# Antibody Fv changes at the surface of a KTSC domain protein

The starting design is an antibody Fv modelled against a KTSC domain protein from Clostridiaceae. Its light chain rests mainly on the target's helices, its heavy chain reaches across to the strands, and both meet at a target loop. All structures and binding effects here come from computation, and none has been measured.

Target: MKMINISTGNIVSIGYDESRKVLRVKLKNSTYEYNRVPKNILRDFLNDLNKTKFYNSIIRHFYSVHKVR

Starting design: VH: QVQLVQSGAEVKKPGASVKVSCRASGYTVTNSDISWVRQAPGQGLEWMGWIFPDDGMTDYSQKLQGRVTMTTDTSTNTVYMELRTLQSDDTAVYYCARGPDNKNPRSDPGGMGVWGQGTTVTVSS VL: DVVMTQSPLSLPVTLGQPASISCRSSQSLLNVLGFQMLNWFQQGPGQSPRRLIYKASDRSSGVPDRFSGSGSGTDFTLKISRVEAEDVGVYYCMQALEAPYTFGGGTKVEIK

Predicted complex (target, then binder):
Amino acid sequence: MKMINISTGNIVSIGYDESRKVLRVKLKNSTYEYNRVPKNILRDFLNDLNKTKFYNSIIRHFYSVHKVR
Amino acid sequence: QVQLVQSGAEVKKPGASVKVSCRASGYTVTNSDISWVRQAPGQGLEWMGWIFPDDGMTDYSQKLQGRVTMTTDTSTNTVYMELRTLQSDDTAVYYCARGPDNKNPRSDPGGMGVWGQGTTVTVSS
Amino acid sequence: DVVMTQSPLSLPVTLGQPASISCRSSQSLLNVLGFQMLNWFQQGPGQSPRRLIYKASDRSSGVPDRFSGSGSGTDFTLKISRVEAEDVGVYYCMQALEAPYTFGGGTKVEIK
Repeated sequence: MKMINISTGNIVSIGYDESRKVLRVKLKNSTYEYNRVPKNILRDFLNDLNKTKFYNSIIRHFYSVHKVR
Repeated sequence: QVQLVQSGAEVKKPGASVKVSCRASGYTVTNSDISWVRQAPGQGLEWMGWIFPDDGMTDYSQKLQGRVTMTTDTSTNTVYMELRTLQSDDTAVYYCARGPDNKNPRSDPGGMGVWGQGTTVTVSS
Repeated sequence: DVVMTQSPLSLPVTLGQPASISCRSSQSLLNVLGFQMLNWFQQGPGQSPRRLIYKASDRSSGVPDRFSGSGSGTDFTLKISRVEAEDVGVYYCMQALEAPYTFGGGTKVEIK
């Protein structure tokens, strides 16, 4: 999965697997994958001026997750 | 059956620190964030911050930044909130509250449906 | 920060009669998924807060159907269709749109 550097707040990088609709988020201490994330939500996340707020309010609270490491 | 059980009341002098525990039962503490909310006597509710116990990520209210630390002990399924440099206006009941379940977030996306019983912290000279 | 304003501050009610509490936010609570991120809590004397309503209108498990929430955007209402003795306490709205989460100032409901 290709990762894009974000480096804002605790978010280091993100990646997206379009075929699985899986969003990977690398934080400073851990990496998580969020399931069933639509591409339009990814677009809104990438375009949001406050990515940490979007992550905490939308991604973390509405999509199921597993820890990668 | 999901519960949050907090430590008992504390009496502190100005300048001291207090550490309140919040033990989760009925679920694994790493499966949701925990918010801390306080209520001064006769006052409303004030959100202090949250911790995601799995990796220790925290977000603190600006008012408390620098004085508050939240931590997790996964071996006891417990989170802690420590408030340092106490002053009399820190006298309050302190609550922990469970965030959305990250295994089933759409079943309860608003969170804060489960609260601890509260811990009274009194700061007096 | 999102400012939450409740009215009234004090609400004396008669048992069996309806009650209505208003909550206004300084910005829309509609999120990008189409949810109105407004919660209602009730705090009885000496008790922890109890969540009554989430997403503006969804009743929490175990909450009687005499409680209902409505509203959208910046204006929200909690209604109790027939007030019972156990309904006394302070009611708070809270926005769950974004951190820092913020509460309204509270509405004290008491039996007159």

Binder residues carry H: (heavy) or L: (light), and unprefixed residues belong to the target. Numbering is sequential along each chain and follows no antibody scheme.

In the target loop, Phe62 is surrounded by H:Pro105, H:Pro109, L:Leu33, L:Phe35 and L:Met37, while His61 lies against H:Pro100 and hydrogen-bonds to H:Asp33. CDR-L1 also covers the hydrophobic Ile41, Phe54 and Ile58. CDR-H2 meets Asn10, Tyr32 and Asn56, and salt bridges join H:Asp54 to Lys67 and L:Glu98 to Lys53.

Each mutant is compared with the reference, the best design so far, which is initially the starting design.

## 1. H:F52W and H:P105Y

Combining H:F52W with H:P105Y gives a large predicted loss. In the reference, H:Phe52 grazes Arg60 and H:Pro105 fits against Phe62, Tyr63 and Ser64. The mutant cannot be placed reliably on the target. Either larger ring could crowd the interface.

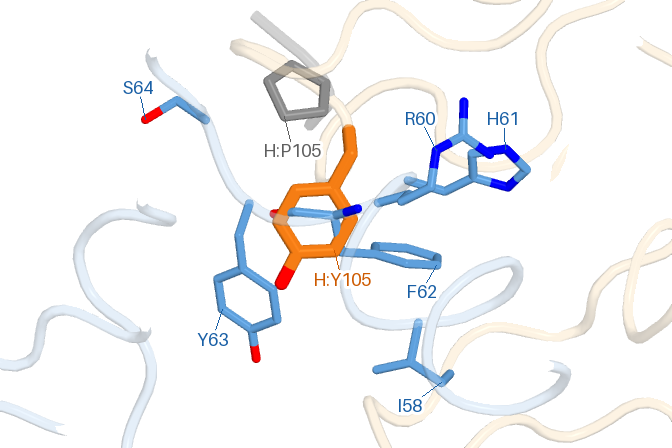
H:P105Y is overlaid on the reference pose, with the old side chain gray, the new one orange and target residues, including Phe62, Tyr63 and Ser64, blue. Here and below, any dashes link polar atoms that lie close in one sampled model; only those that persist from model to model count as bonds in the text.

## 2. H:F52V and L:Y101K

The mutant carrying H:F52V and L:Y101K underperforms in silico. Valine keeps the faint contact with Arg60, but lysine loses the light touch of L:Tyr101 on His61. These aromatic rings may support neighbouring binder loops more than their sparse target contacts suggest.

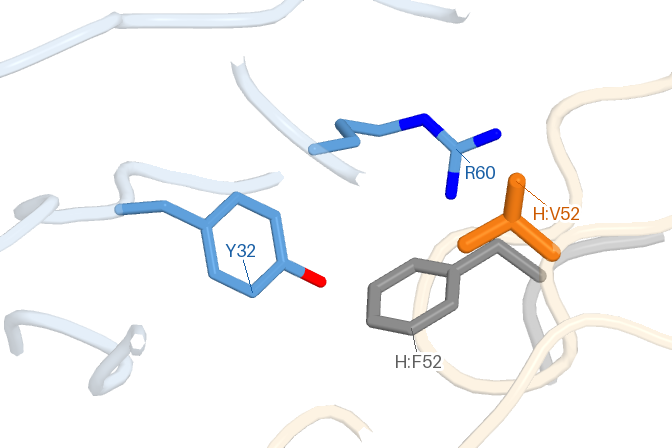
H:F52V is shown with Tyr32 and Arg60.

## 3. H:P100Q and H:K103T

Together, H:P100Q and H:K103T are predicted to impair binding. Glutamine still lies against His61, and threonine brushes only Ser64 where lysine also reached Val65. Elsewhere, H:Asp55 comes away from Tyr32. Removing the proline may loosen CDR-H3, although the two changes are not separated.

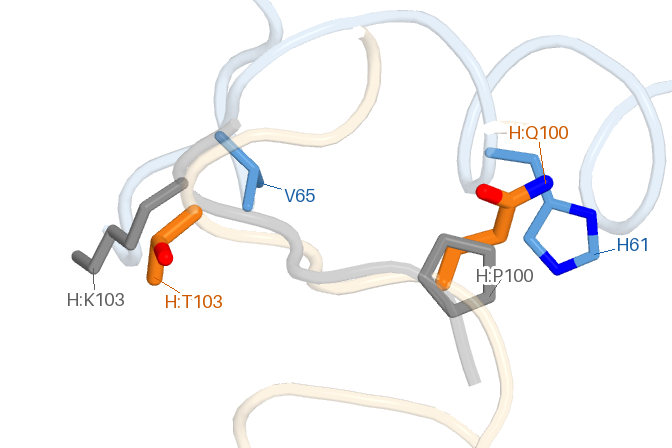
H:P100Q and H:K103T appear beside His61 and Val65.

## 4. H:F52L and H:P100A

H:F52L with H:P100A underperforms badly in silico. Leucine makes only glancing contacts with Leu27, Tyr32 and Arg60. Alanine scarcely reaches His61, which also loses its hydrogen bond to H:Asp33. H:Asp55 trades Tyr32 for Leu27, Asn29 and Ser30, apparently too little to offset the looser hold on His61.

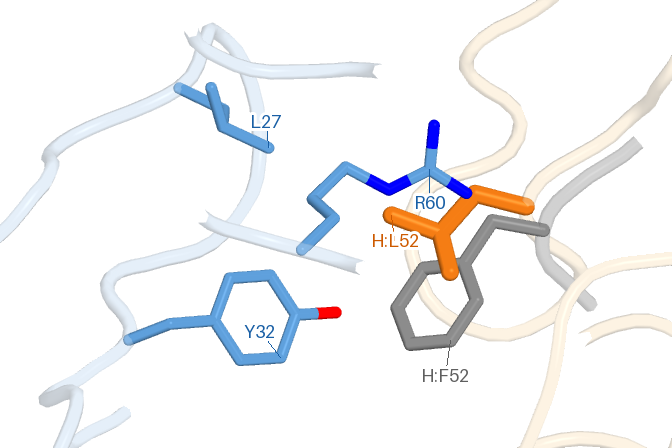
H:F52L is shown among Leu27, Tyr32 and Arg60.

## 5. H:M57D

On its own, H:M57D brings a large predicted loss. Methionine rests against Asn10, whereas the mutant has no dependable pose. A short, charged side chain is probably a poor substitute for a flexible nonpolar one where the interface excludes water.

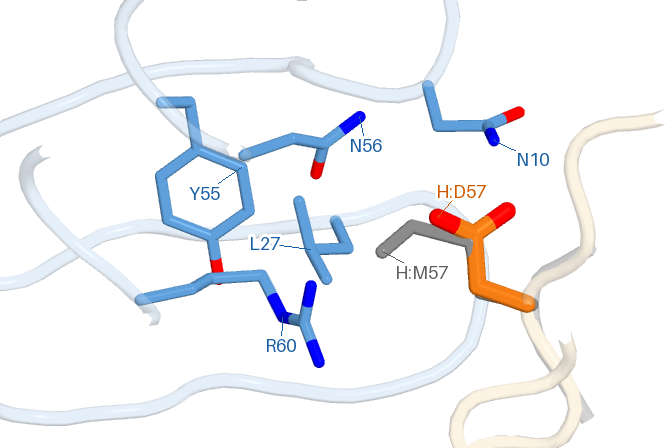
H:M57D is overlaid on the reference pose near Asn10, Leu27 and Tyr55.

## 6. H:D55N and L:Y101M

H:D55N plus L:Y101M leaves predicted binding about the same, and neither change is kept. Asparagine hydrogen-bonds to Ser30 in place of the aspartate's contact with Tyr32, and methionine gives up the tyrosine's slight contact with His61. Unless the effects cancel, neither that charge nor that ring seems essential in this design.

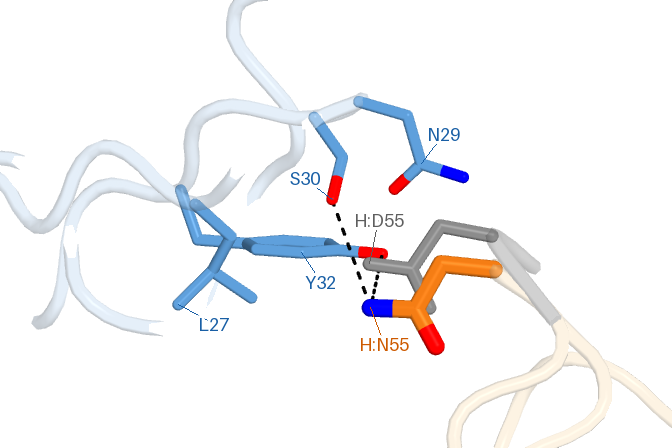
H:D55N appears with Leu27, Asn29, Ser30 and Tyr32.

## 7. H:D33S and H:F52D

The pair H:D33S and H:F52D is predicted to impair binding severely. H:Asp52 turns a faint contact with Arg60 into a salt bridge, but serine drops the hydrogen bond to His61, and the bridge from H:Asp54 to Lys67 disappears. The new charge pair seems not to repay these losses, perhaps partly because CDR-H2 is already acidic.

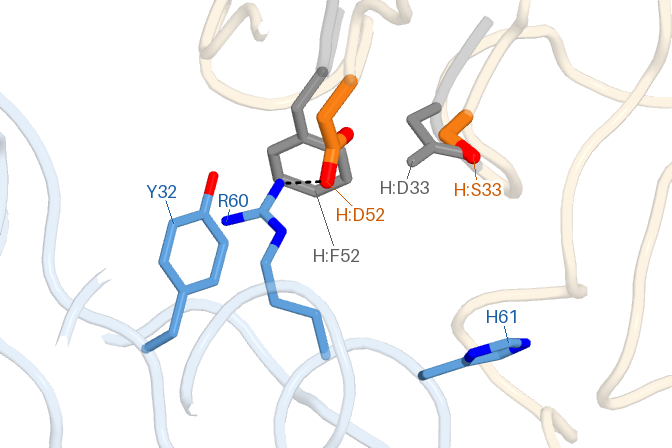
H:F52D and H:D33S are shown with Tyr32, Arg60 and His61.

## 8. H:W50E

A predicted loss follows H:W50E. Tryptophan presses against Asn56, while glutamate only skims His61. The broad indole ring likely fills space that a smaller, charged group cannot.

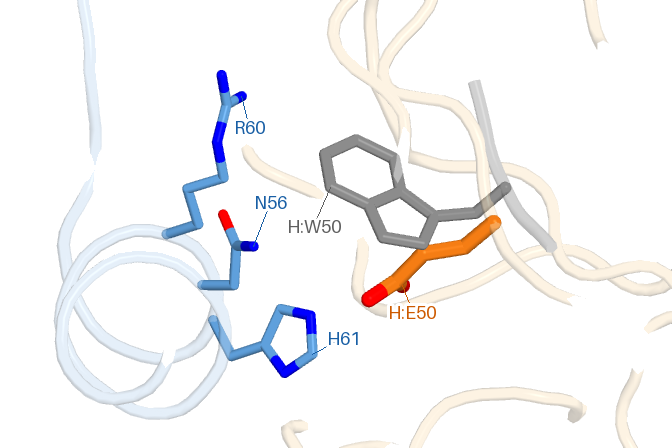
H:W50E appears near Asn56, Arg60 and His61.

## 9. L:M37V

L:M37V underperforms in silico. Methionine reaches Phe62, but valine, presumably too short, makes no lasting target contact. The backbone hydrogen bond between H:Asn102 and Val65 also goes, suggesting that packing around Phe62 helps seat the heavy chain too.

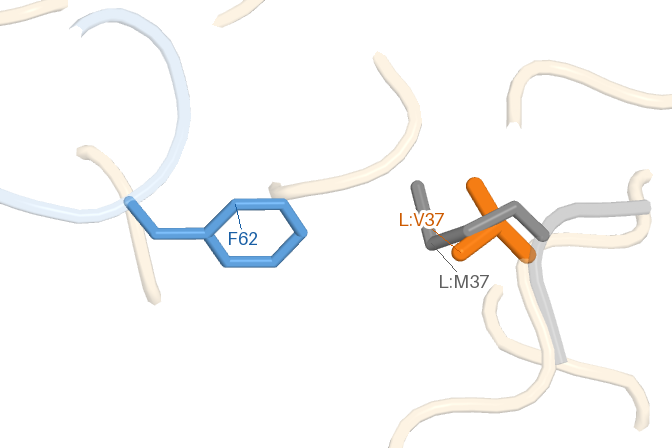
L:M37V is shown beside Phe62.

## 10. H:N102L and H:P105V

H:N102L with H:P105V yields a predicted gain, and this mutant becomes the reference. Leucine gives up the backbone hydrogen bond to Val65 and only brushes Arg60, His61 and Val65. Of the proline's contacts, valine keeps Phe62, and the bond from H:Asp33 to His61 is lost.

These local losses do not explain the gain. It may come from a shift in seating, since H:Asp55 now touches Leu27 and hydrogen-bonds to Asn29 and the Ser30 backbone.

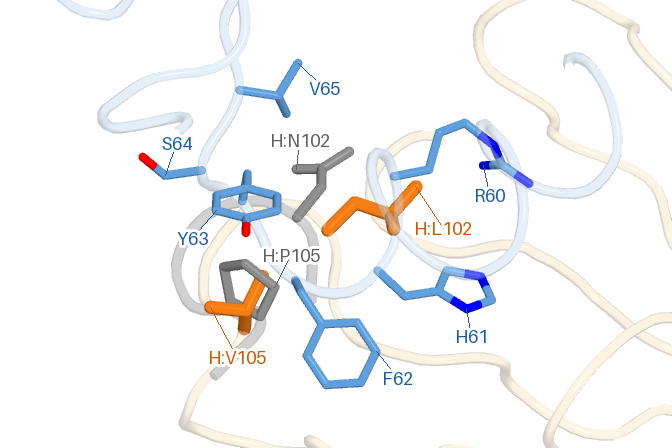
H:P105V and H:N102L are shown along the target stretch from Arg60 to Val65.

## 11. H:D55I and H:K103F

Introducing H:D55I and H:K103F causes a large predicted loss. In the reference, H:Asp55 nestles against Leu27, Ser30 and Tyr32 and hydrogen-bonds to Asn29 and Ser30, while H:Lys103 hardly meets Val65. No reliable pose emerges for the mutant. The aspartate has more contacts to lose, but this pair alone cannot assign the cause.

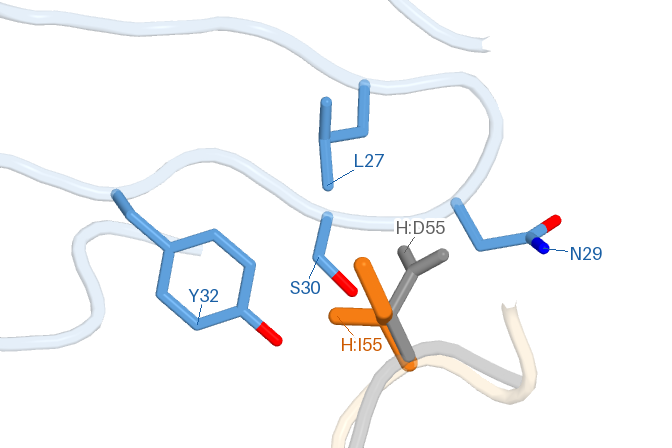
H:D55I is overlaid on the reference pose with Leu27, Asn29, Ser30 and Tyr32.

## 12. H:D55I and H:M57D

With H:D55I and H:M57D, the Fv underperforms heavily in silico. Net charge is preserved, yet the binding pose becomes uncertain. The changes remove both the aspartate's hydrogen-bonding group and a methionine that now lies against Asn10, Leu27 and Arg60. Where the charge sits appears to matter.

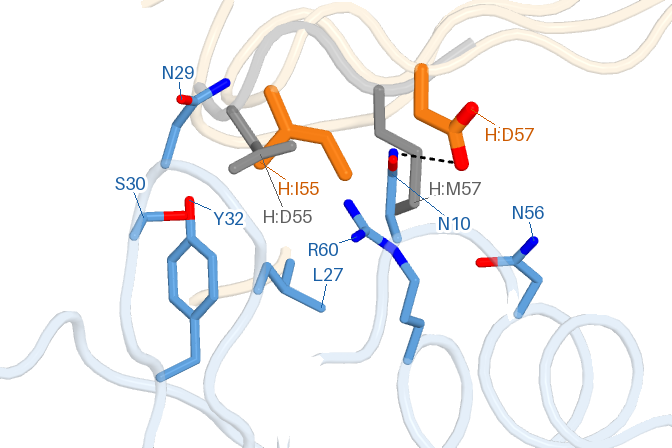
H:D55I and H:M57D appear with target residues including Asn10, Leu27, Tyr32 and Arg60.

## 13. H:D55I

H:D55I alone is predicted to impair binding sharply. The aspartate's network around Asn29, Ser30 and Tyr32 again gives way to an unresolved pose, so this change could by itself account for the previous two losses. Isoleucine offers no side-chain hydrogen bonds, and its branched shape may also strain the loop.

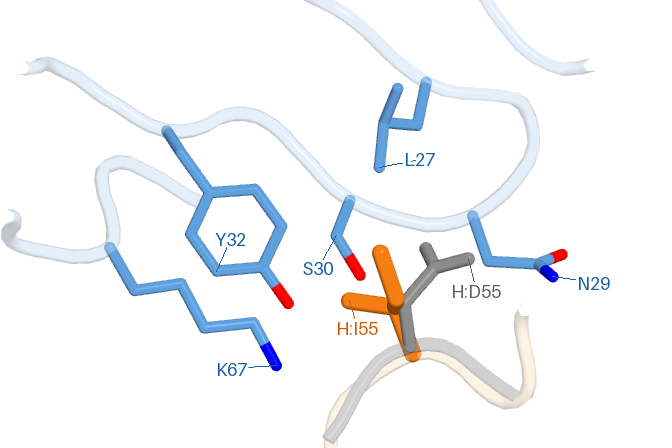
H:D55I is laid onto the reference pose near Leu27, Asn29, Ser30, Tyr32 and Lys67.

## 14. L:F35Y and L:A99V

The mutant with L:F35Y and L:A99V outperforms the reference in silico, and both changes carry forward. Tyrosine keeps the ring contact with Phe62. Where alanine only grazed Lys53, valine sits against it and adds a hydrogen bond through the backbone.

Elsewhere, H:Asp33 exchanges a salt bridge with Arg60 for its original bond to His61, and H:Trp50 gains Ser57 and His61. H:Phe52 leaves Tyr32, and H:Asp55 loses its bond to Asn29. Better filling near Lys53 is a plausible cause of the gain, but neither change is tested alone.

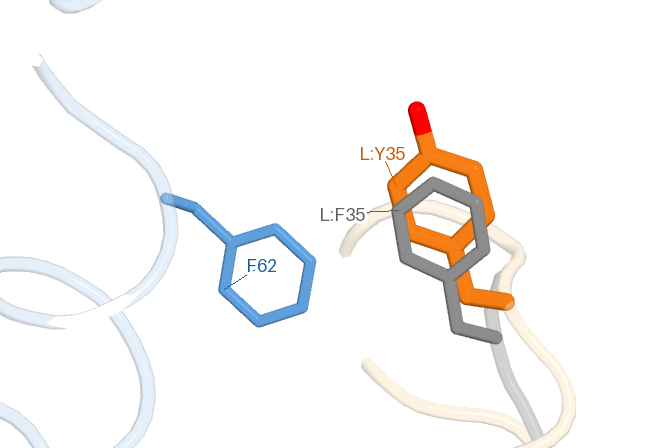
L:F35Y is shown beside Phe62.

## 15. H:D55I

Applied to the updated reference, H:D55I produces a large predicted loss. Here the aspartate contacts Leu27, hydrogen-bonds to Tyr32 and forms a salt bridge with Arg60, and the mutant once more lacks a trustworthy pose. The position seems to favor a small polar residue even as its partners shift.

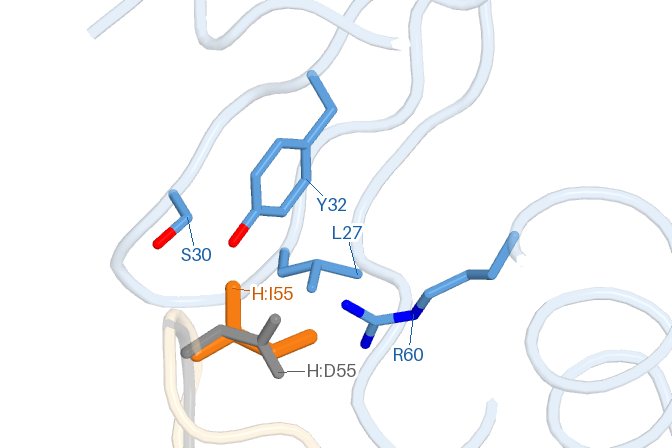
H:D55I is overlaid on the reference pose among Leu27, Ser30, Tyr32 and Arg60.

## 16. H:R106K and L:L33F

H:R106K and L:L33F together are predicted to impair binding. Neither arginine nor lysine holds a steady target contact in this comparison. Phenylalanine adds Ile58 and Tyr63 to the leucine's contacts with Ile41 and Phe62. However, L:Asn31 loses Ile58, L:Val32 loses Phe54 and H:Trp50 loses Ser57, so the larger ring may be displacing its neighbours.

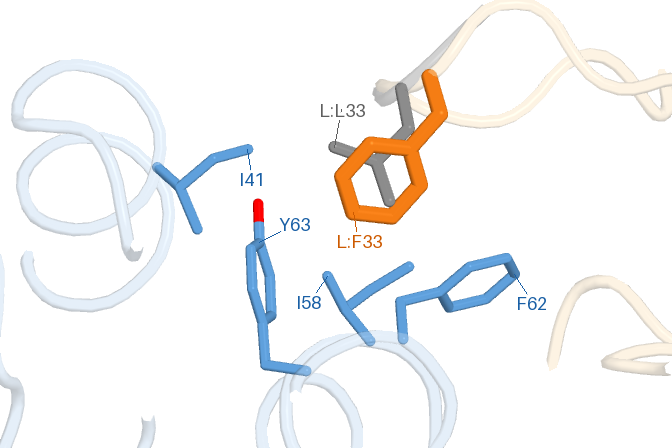
L:L33F appears with Ile41, Ile58, Phe62 and Tyr63.

## 17. H:V105P

The reversion H:V105P is predicted to improve binding and is kept. Proline retains the valine's current contacts with His61, Phe62 and Tyr63 and adds Ser64, though H:Trp50 leaves Ser57. Its rigid ring may shape CDR-H3 to the target loop. This hints that H:N102L drove the gain in mutant 10, although the light chain has since changed.

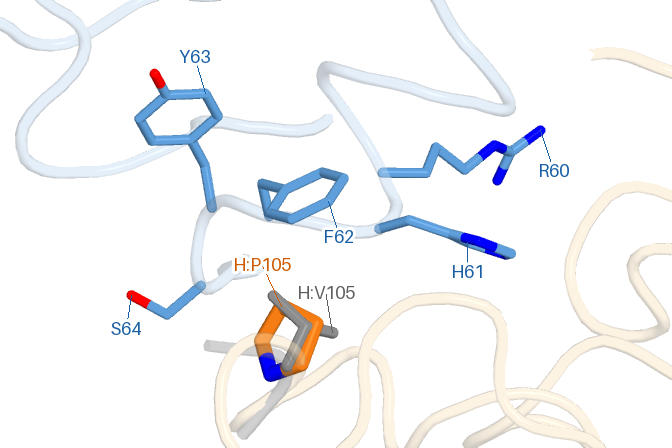
H:V105P is shown along the target stretch from Arg60 to Ser64.

## The resulting design

Mutant 17 is the best overall: VH: QVQLVQSGAEVKKPGASVKVSCRASGYTVTNSDISWVRQAPGQGLEWMGWIFPDDGMTDYSQKLQGRVTMTTDTSTNTVYMELRTLQSDDTAVYYCARGPDLKNPRSDPGGMGVWGQGTTVTVSS VL: DVVMTQSPLSLPVTLGQPASISCRSSQSLLNVLGYQMLNWFQQGPGQSPRRLIYKASDRSSGVPDRFSGSGSGTDFTLKISRVEAEDVGVYYCMQALEVPYTFGGGTKVEIK

It differs from the start by H:N102L, L:F35Y and L:A99V, and shows a large predicted gain with a confidently modelled interface.

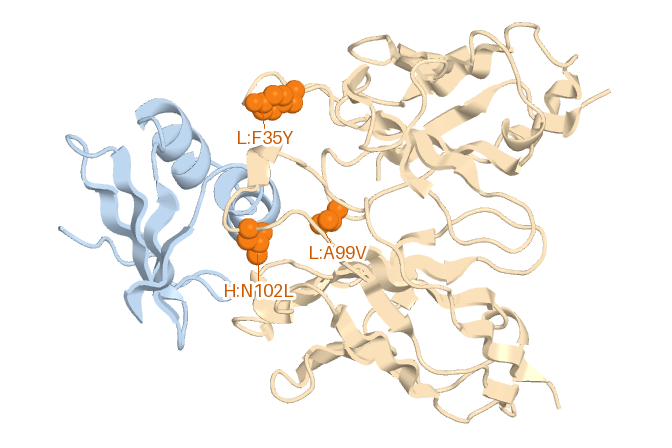
The whole final complex shows the target in pale blue, the binder in pale orange and the side chains that differ from the start as orange spheres.

## What the target wants from a binder

The predictions favor a close, largely nonpolar enclosure of Phe62, built from H:Pro105, H:Pro109, L:Leu33, the aromatic L:Tyr35 and the long L:Met37. In the final model, H:Arg106 also bonds to the Phe62 backbone. Neighbouring His61 is best served by a hydrogen bond from H:Asp33 and packing from H:Pro100 and H:Trp50. Around this core, the best design sets H:Phe52 and H:Leu102 against Arg60, L:Val32 against Phe54 and Ile58, and L:Val99 against Lys53.

Toward the strands, the predictions favor small polar side chains beside a flexible nonpolar one. H:Asp54 and H:Asp55 hydrogen-bond to Tyr32 and pair with Lys67 and Arg60 respectively, while H:Met57 covers Asn10, Leu27 and Tyr55.

The clearest changes to avoid are isoleucine for H:Asp55, acidic residues for H:Trp50 or H:Met57, and valine for L:Met37. Replacing H:Asp33, H:Phe52 or H:Pro100, or putting an aromatic ring in place of H:Pro105 or L:Leu33, is also disfavored in silico, though that evidence comes only from paired changes.